# Tuning a nanobody against the flagellar chaperone FliS

The target is FliS, a flagellar export chaperone from Rickettsiales: MNPLEKYKSTTAYTSSTQNQLIFIFDEILKLLYSAKKAMNEKNQESKFRILSRIIEVLYTLKMGVNQDFNQSSNQTIDIFYGATIYKLENINIKGEDPEELKPIIDAISEIRQALIKEVA

The starting nanobody is: QVQLQESGGGLVQAGGSLRLSCAASGSIFGGRTMTWYRQAPGKQREWVATMFRNGYVGYASSVEGRFTLSRDNAKNTVYLQMNSLKPEDTAVYYCNLQTPLNDYWGQGTQVTVSS

Backbone model:
């Protein structure tokens, strides 16, 4: 089972879930850097496909959080996923400056590092 | 497994209209991001329009104002209404469905706009 499928099947935050999120965030970061490269090269098809994939990954993560919405940390991450999706949709449709991805890269990196510290 | 089928292409005079359909078969997680691309002979495939899961829609500048993308989630189908067609709209039109792990392509439908 790939990490995204495992994430969807768990209903509680555990060290196994946190390791799966770390892996997924690593993949999102790789895709974000690839999208930045595609934008630098003015490769519009690659940009549209890569950003759309990231958006679909984020939707899947957001759906997993909604299963236990009563926790305040789940509300915060749910809002983050929604805001990030909205920004990426706008960059996908209208964005021409690859630096528009930097705040998203920084935010994802920050959360990933916080998850790594929790597992350690 | 997802399969996509485009339909609605054909021959039309400049200034005319066509409506393309892209039907998704199989179990899909409703309302996924669906994109239309087109490819004219000897040219690179180009983006036409995207509808995101939340209903937000974007269009290429070359088609904005002339093409309208809509969705019927009960039928797992997106529609591309193409008005005021020009000869440069002549292409094979492909629909694409994006998931976290894969993207899926239809076989395409030919649109030919005569002057």
């Amino acid at each position: 089972m790939n990490p995204l499928e495992k994430y969807k099947s768990t209903t509680a935050y555990t060290s196994s879930t946190q390791n799966q999120l770390i892996f997924i965030f690593d993949e999102i970061l790789k895709l974000l850097y690839s999208a930045k490269k595609a934008m630098n090269e003015k490769n519009q098809e690659s940009k549209f496909r890569i950003l759309s994939r990231i958006i679909e990954v984020l939707y899947t993560l957001k759906m997993g959080v909604n299963q236990d919405f009563n926790q305040s940390s789940n509300q915060t991450i749910d809002i983050f996923y929604g805001a990030t999706i909205y920004k990426l949709e706008n960059i996908n449709i209208k964005g021409e400056d690859p630096e528009e991805l930097k705040p998203i890269i920084d935010a994802i990196s920050e959360i990933r590092q916080a998850l790594i510290k929790e597992v350690a | 497994q997802v399969q996509l089928q485009e339909s609605g292409g054909g021959l039309v005079q400049a200034g005319g209209s066509l409506r393309l359909s892209c039907a998704a078969s199989g179990s899909i997680f409703g309302g996924r991001t669906m994109t239309w691309y087109r490819q004219a002979p000897g040219k690179q495939r180009e983006w036409v329009a995207t509808m995101f899961r939340n209903g937000y829609v974007g269009y290429a500048s070359s088609v904005e104002g002339r093409f309208t993308l809509s969705r019927d989630n009960a039928k797992n189908t997106v529609y591309l209404q193409m008005n005021s067609l020009k000869p440069e709209d002549t292409a094979v039109y492909y629909c694409n469905l994006q998931t976290p792990l894969n993207d899926y392509w239809g076989q395409g439908t030919q649109v030919t706009v005569s002057s």

The site lies on FliS helices that mix charged residues (E45, R49, R53, E56, E89) with hydrophobic ones (F48, I55, V57, I93). The nanobody meets them with its three binding loops, CDR1 to CDR3, and part of its framework. Numbering runs sequentially along each chain, and every swap is in the binder.

Every structure and outcome here is a computed prediction, and none is a lab result. Each trial is compared with the current lead, initially the starting nanobody.

## Trial 1: F52Y and T99I

Should F to Y at position 52 and T to I at position 99 go forward? No; predicted binding falls sharply.

In CDR2, F52 nestles against target I55, E89, N92 and I93, while CDR3's T99 only grazes FliS. The variant cannot be placed reliably, and neither swap can be blamed alone.

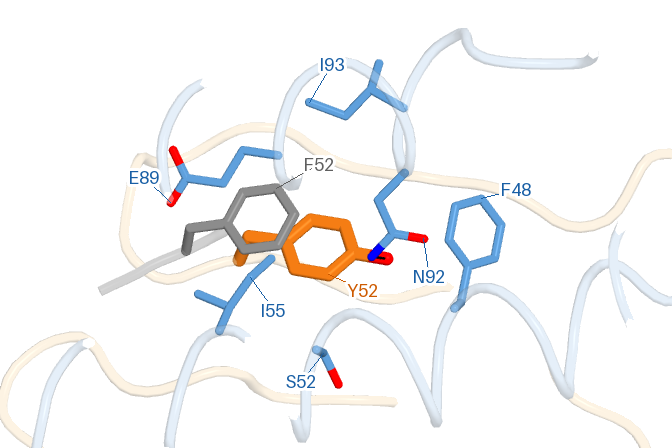
F52Y near target F48, I55, E89 and I93, with the old side chain gray, the new one orange and target residues blue. Each close-up shows one of several predicted models, with close polar atoms joined by dashes; some don't hold up in repeat predictions, and the text doesn't count them.

## Trial 2: R32S

Does R to S at position 32 tighten binding? No; it is predicted to be far weaker.

CDR1's R32 forms a salt bridge with target E56. Serine has no charge to offer, which may matter in this background, but the variant has no dependable pose to inspect.

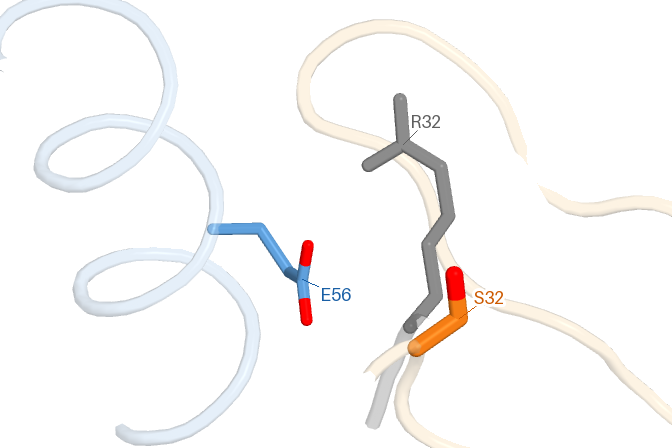
R32S beside target E56.

## Trial 3: R32G and R53Y

Are R to G at position 32 and R to Y at position 53 worth pursuing? No; modelled binding is much worse.

Both binder arginines pair with target E56. Removing both positive charges plausibly costs too much, though the new contacts are uncertain.

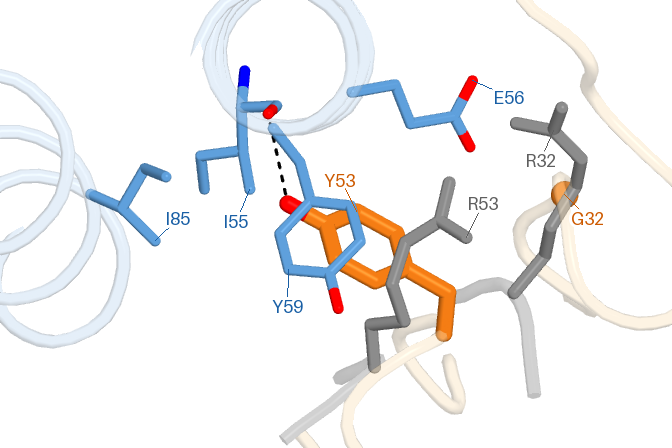
R53Y and R32G with target I55, E56 and Y59.

## Trial 4: Y56K and V57T

Should Y to K at position 56 and V to T at position 57 be kept? Yes; predicted binding improves, making this the current lead.

Like the tyrosine, CDR2's K56 rests against target E89 and hydrogen-bonds to target N90. Binder T57 brushes target I93, where valine had no steady contact. A positive charge may suit the nearby glutamate, but either swap could contribute.

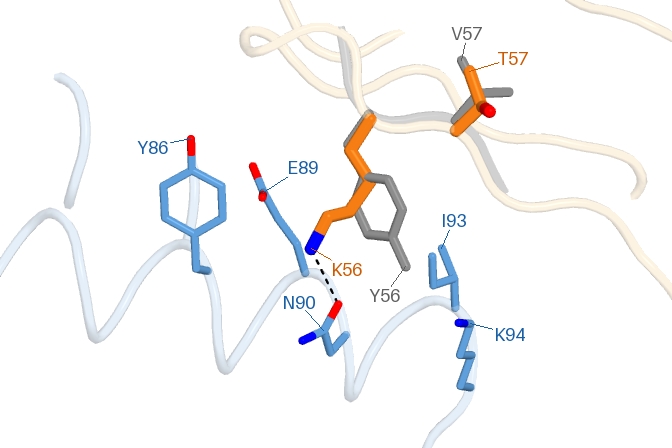
Y56K and V57T near target E89, N90 and I93.

## Trial 5: R32S and K56Y

Do R to S at position 32 and K to Y at position 56 give a tighter binder? No; the computed binding is far weaker.

Serine gives up the salt bridge to target E56. The restored tyrosine keeps the hydrogen bond to target N90 and touches target E89 and I93, but the binder loses positive charge beside both glutamates.

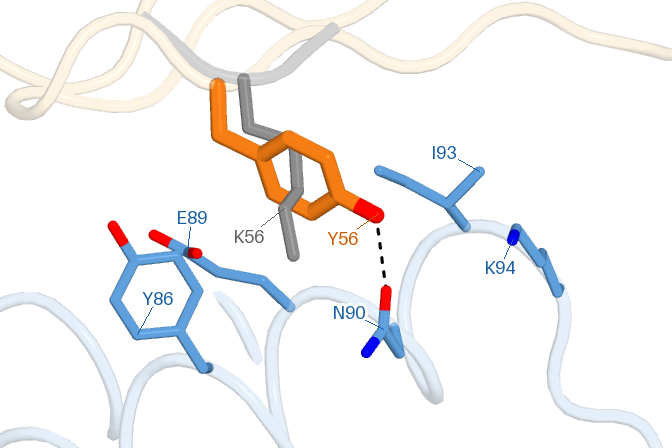
K56Y near target E89, N90 and I93.

## Trial 6: R32S

Is R to S at position 32 worth pursuing alone on the current lead? Yes; it is predicted to bind better and is carried forward.

The salt bridge to target E56 becomes a glancing touch, so contacts don't explain the gain. Context evidently matters: this variant differs from trial 5 only at binder position 56, so lysine is favored over tyrosine there when S32 is present.

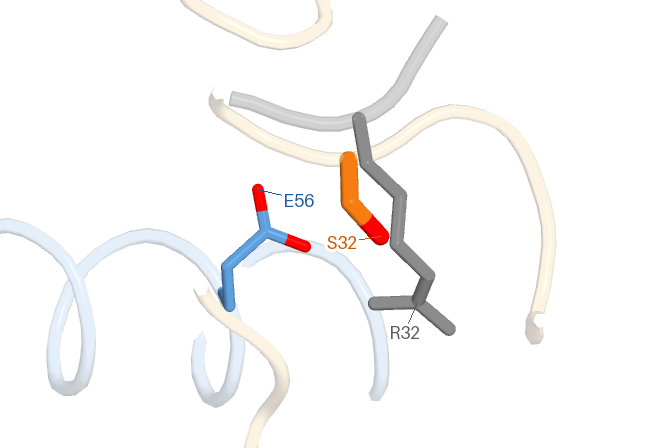
R32S next to target E56.

## Trial 7: R53L

Should R to L at position 53 go into affinity maturation? No; it is expected to undermine binding severely.

Binder R53 forms a salt bridge with target E56 and leans on target Y59. The variant finds no reliable pose, perhaps because leucine removes the binder's remaining salt bridge to that glutamate.

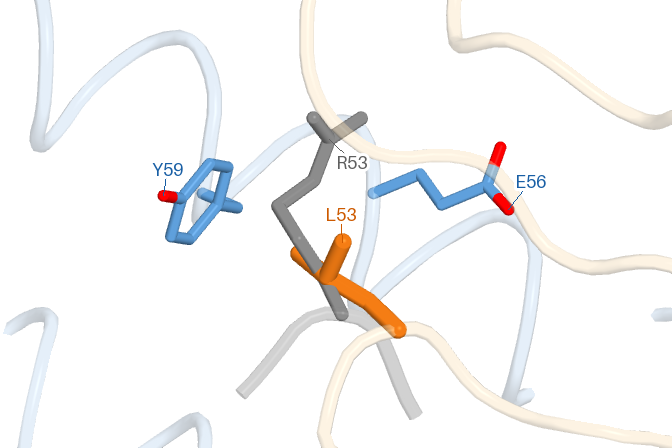
R53L with target E56 and Y59.

## Trial 8: Q98M and P100A

Do Q to M at position 98 and P to A at position 100 strengthen the grip? No; predicted binding is about the same, so the current lead stays.

In CDR3, M98 keeps contact with target S52 and R53, trading target E56 for R49. A100 loses proline's contact with target L4 and its backbone hydrogen bond to target R53, but binder T99 picks up such a bond. These changes may cancel.

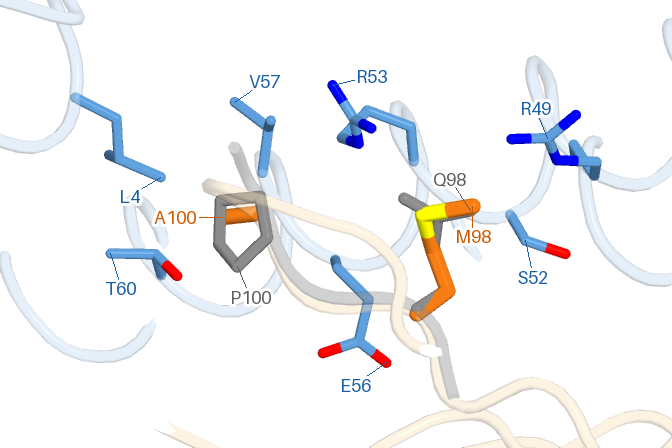
P100A and Q98M along target R49, S52, R53, E56 and V57.

## Trial 9: F29V and Q98M

Are F to V at position 29 and Q to M at position 98 worth pursuing? Yes; modelled binding improves, and both join the current lead.

M98 retains glutamine's contacts with target S52, R53 and E56 and adds target R49. Flexible, nonpolar methionine may fit along the carbon stems of the charged residues. Neither side chain at binder position 29 steadily touches FliS here, though that swap could act indirectly.

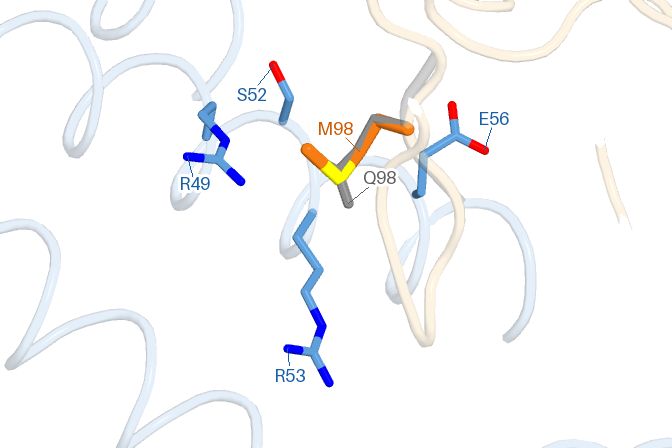
Q98M among target R49, S52, R53 and E56.

## Trial 10: T33V and M98Q

Should T to V at position 33 and M to Q at position 98 advance? No; predicted binding drops steeply.

CDR1's T33 hydrogen-bonds to target E56 through both backbone and side chain. Valine, similar in size but without a hydroxyl, makes neither bond. Q98 exchanges methionine's broad packing for hydrogen bonds to target S52 and the backbone of target R49. Either change could be costly.

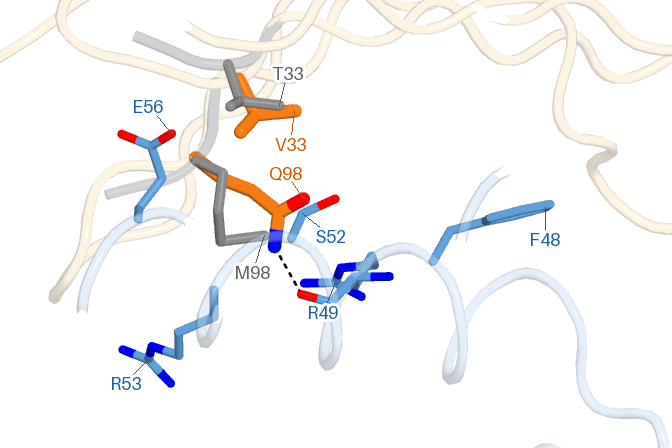
M98Q and T33V with target R49, S52, R53 and E56.

## Trial 11: S32G and T33H

Do S to G at position 32 and T to H at position 33 tighten binding? No; it is modelled as much weaker.

Glycine, like serine, only skims target E56. Histidine hydrogen-bonds to target S52 and E56, but the backbone bond disappears and framework Y37 leaves target E45. The larger ring may be shifting the binder.

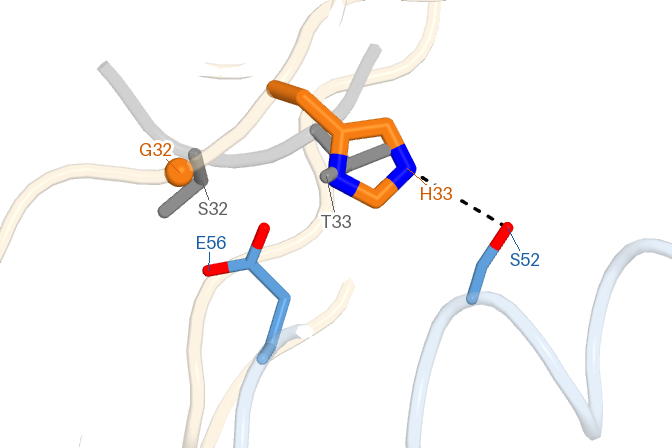
T33H and S32G beside target S52 and E56.

## Trial 12: T99G

Is T to G at position 99 worth following up? No; predicted binding is far worse.

Threonine hardly contacts FliS, and glycine even gains a backbone hydrogen bond to target R53. However, framework Y37 and R45 both lose target E45, suggesting that a more flexible CDR3 changes how the nanobody sits.

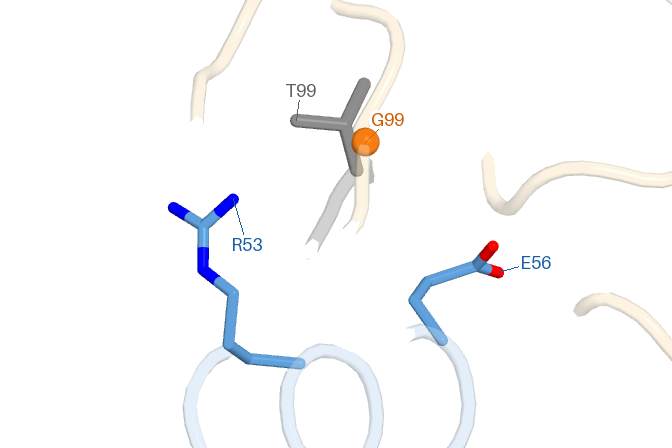
T99G near target R53 and E56.

## Trial 13: F52T and K56Y

Should F to T at position 52 and K to Y at position 56 go forward? No; computed binding suffers badly.

Threonine touches target F48 instead of I55, E89, N92 and I93, and is probably too small to replace the ring. Binder Y56 meets target I93 but loses lysine's contacts with target E89 and N90.

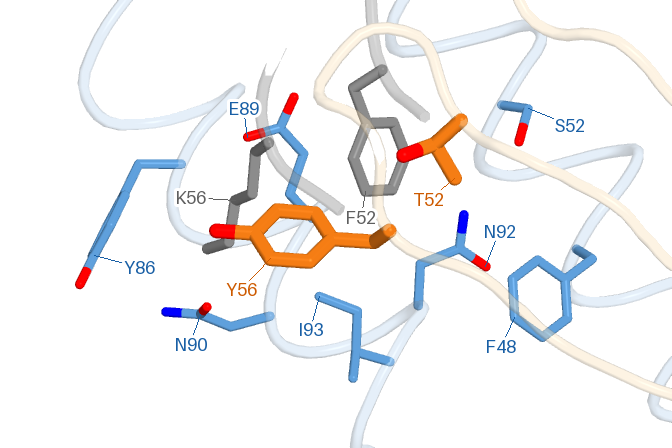
F52T and K56Y near target F48, E89, N90 and I93.

## Trial 14: M98Q and P100Y

Do M to Q at position 98 and P to Y at position 100 hold FliS more tightly? No; less tightly, by prediction.

Y100 keeps proline's contacts and reaches target L4 and E5, hydrogen-bonding to the latter. Q98 loses touch with target R49 and E56. Extra contacts at the edge may not repay losses at the center.

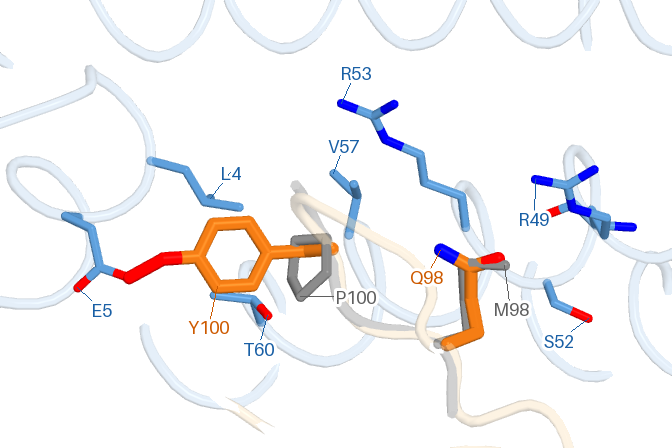
P100Y and M98Q with target L4, E5, R49 and R53.

## Trial 15: T33S and G58A

Are T to S at position 33 and G to A at position 58 worth pursuing? No; expected binding is much worse.

Serine retains a hydroxyl yet loses the hydrogen bonds to target E56, so threonine's methyl may help orient the residue. A58, which brushes target F48 where glycine brushed target I93, could also be disturbing CDR2: binder N54 loses target Y59.

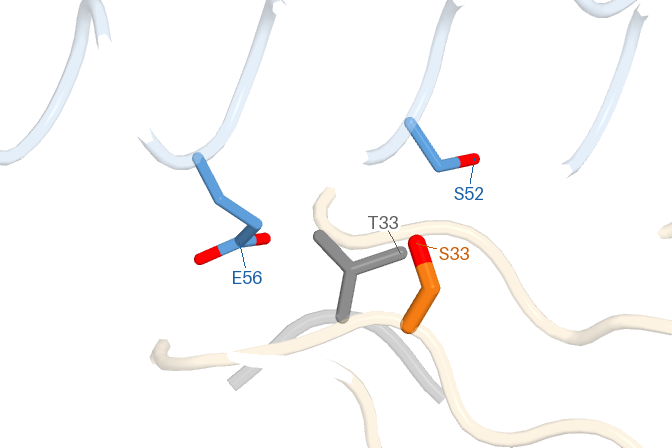
T33S beside target S52 and E56.

## Trial 16: G58R and P100L

Should G to R at position 58 and P to L at position 100 be kept? No; predicted binding weakens greatly.

R58 gains contact with target F48 and a hydrogen bond to the backbone of target I93. L100 reaches target T60 but loses the backbone bond to target R53. Binder T33's bonds to target E56 and binder R45's salt bridge also vanish, suggesting that the added bulk displaces existing anchors.

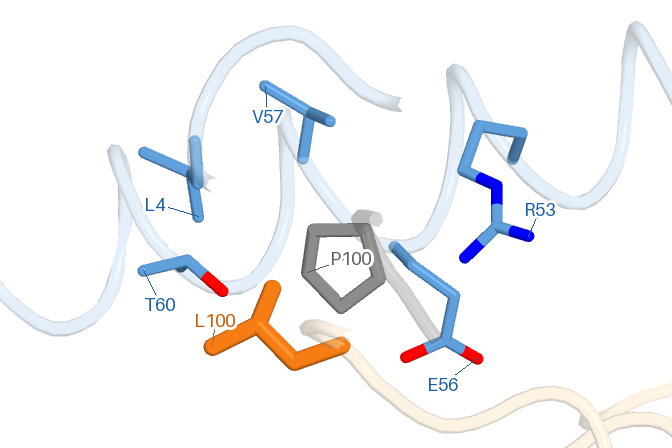
P100L near target R53, E56, V57 and T60.

## Trial 17: F52L and D103E

Do F to L at position 52 and D to E at position 103 tighten binding? No; it is computed to be far weaker.

E103 preserves aspartate's salt bridge with target R49. Leucine keeps target E89 and I93 but loses target I55 and N92, making it the likelier cause.

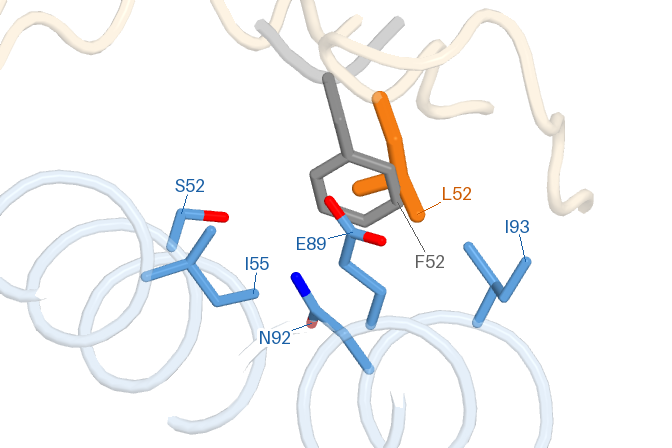
F52L with target I55, E89, N92 and I93.

## Trial 18: F52L

Is F to L at position 52 worth pursuing alone? No; predicted binding is again far worse.

The same contacts disappear, while binder W47 loses target I93 and binder N54 loses target Y59. Hydrophobicity alone seems insufficient here; the broad, flat ring probably helps seat its neighbors too.

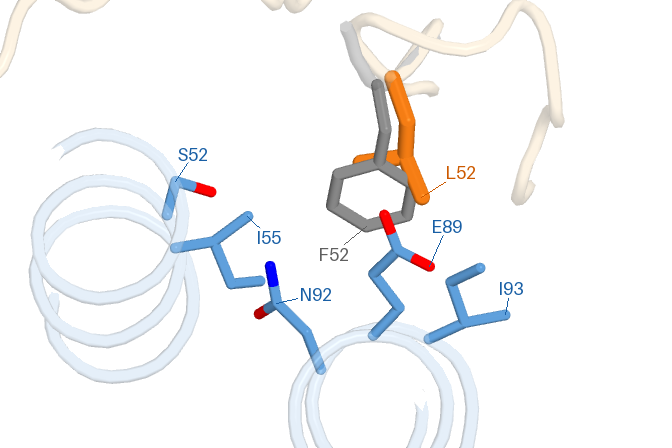
F52L among target S52, I55, E89, N92 and I93.

## Trial 19: L101Y and D103W

Should L to Y at position 101 and D to W at position 103 advance? No; modelled binding falls sharply.

L101's backbone hydrogen-bonds to target R53, and binder D103 pairs with target R49. Lost charge or aromatic crowding could be responsible, but the variant's pose is too uncertain to tell.

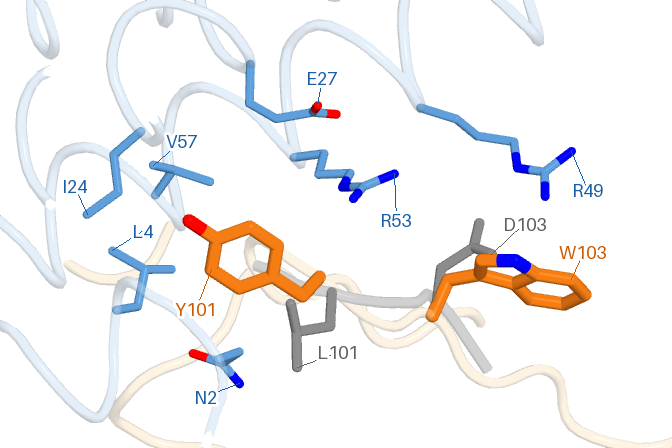
D103W and L101Y laid onto the current lead's pose, near target N2, L4, R49 and R53.

## The resulting design

The best design comes from trial 9 and is predicted to bind far better than the start. It carries F to V at position 29, R to S at 32, Y to K at 56, V to T at 57 and Q to M at 98.

Its sequence is: QVQLQESGGGLVQAGGSLRLSCAASGSIVGGSTMTWYRQAPGKQREWVATMFRNGKTGYASSVEGRFTLSRDNAKNTVYLQMNSLKPEDTAVYYCNLMTPLNDYWGQGTQVTVSS

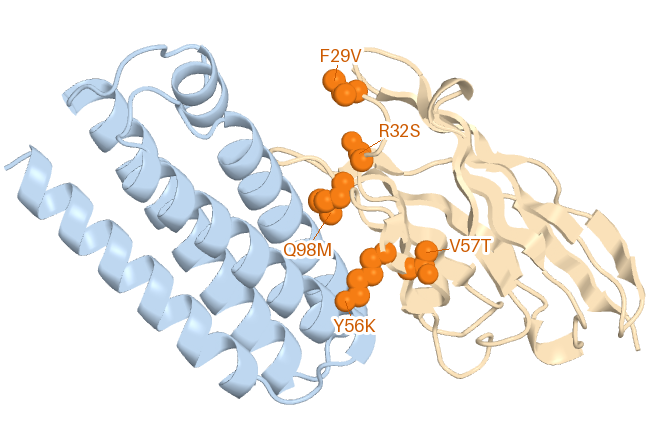
The final complex, with FliS pale blue, the nanobody pale orange and side chains that differ from the start as orange spheres.

## What FliS wants from a binder

The predictions favor meeting target E56 with hydrogen bonds from binder T33 and a positive charge from binder R53. They favor phenylalanine at binder position 52, against target I55 and I93, and lysine at position 56, beside target E89 and N90. Serine at binder position 32 helps only in the background containing that lysine.

In CDR3, the favored design lays M98 along the target helix from R49 to E56, although that swap is never tested alone. It also keeps T99 and the backbone bonds from P100 and L101 to target R53. Salt bridges join binder D103 to target R49 and binder R45 to target E45.

The predictions argue against shrinking the binder's F52, replacing its R53 with a nonpolar residue or putting glycine at position 99. Paired swaps also counsel caution about replacing T33 or adding bulk at positions 58, 100, 101 and 103. New contacts seem a poor bargain when they displace these anchors.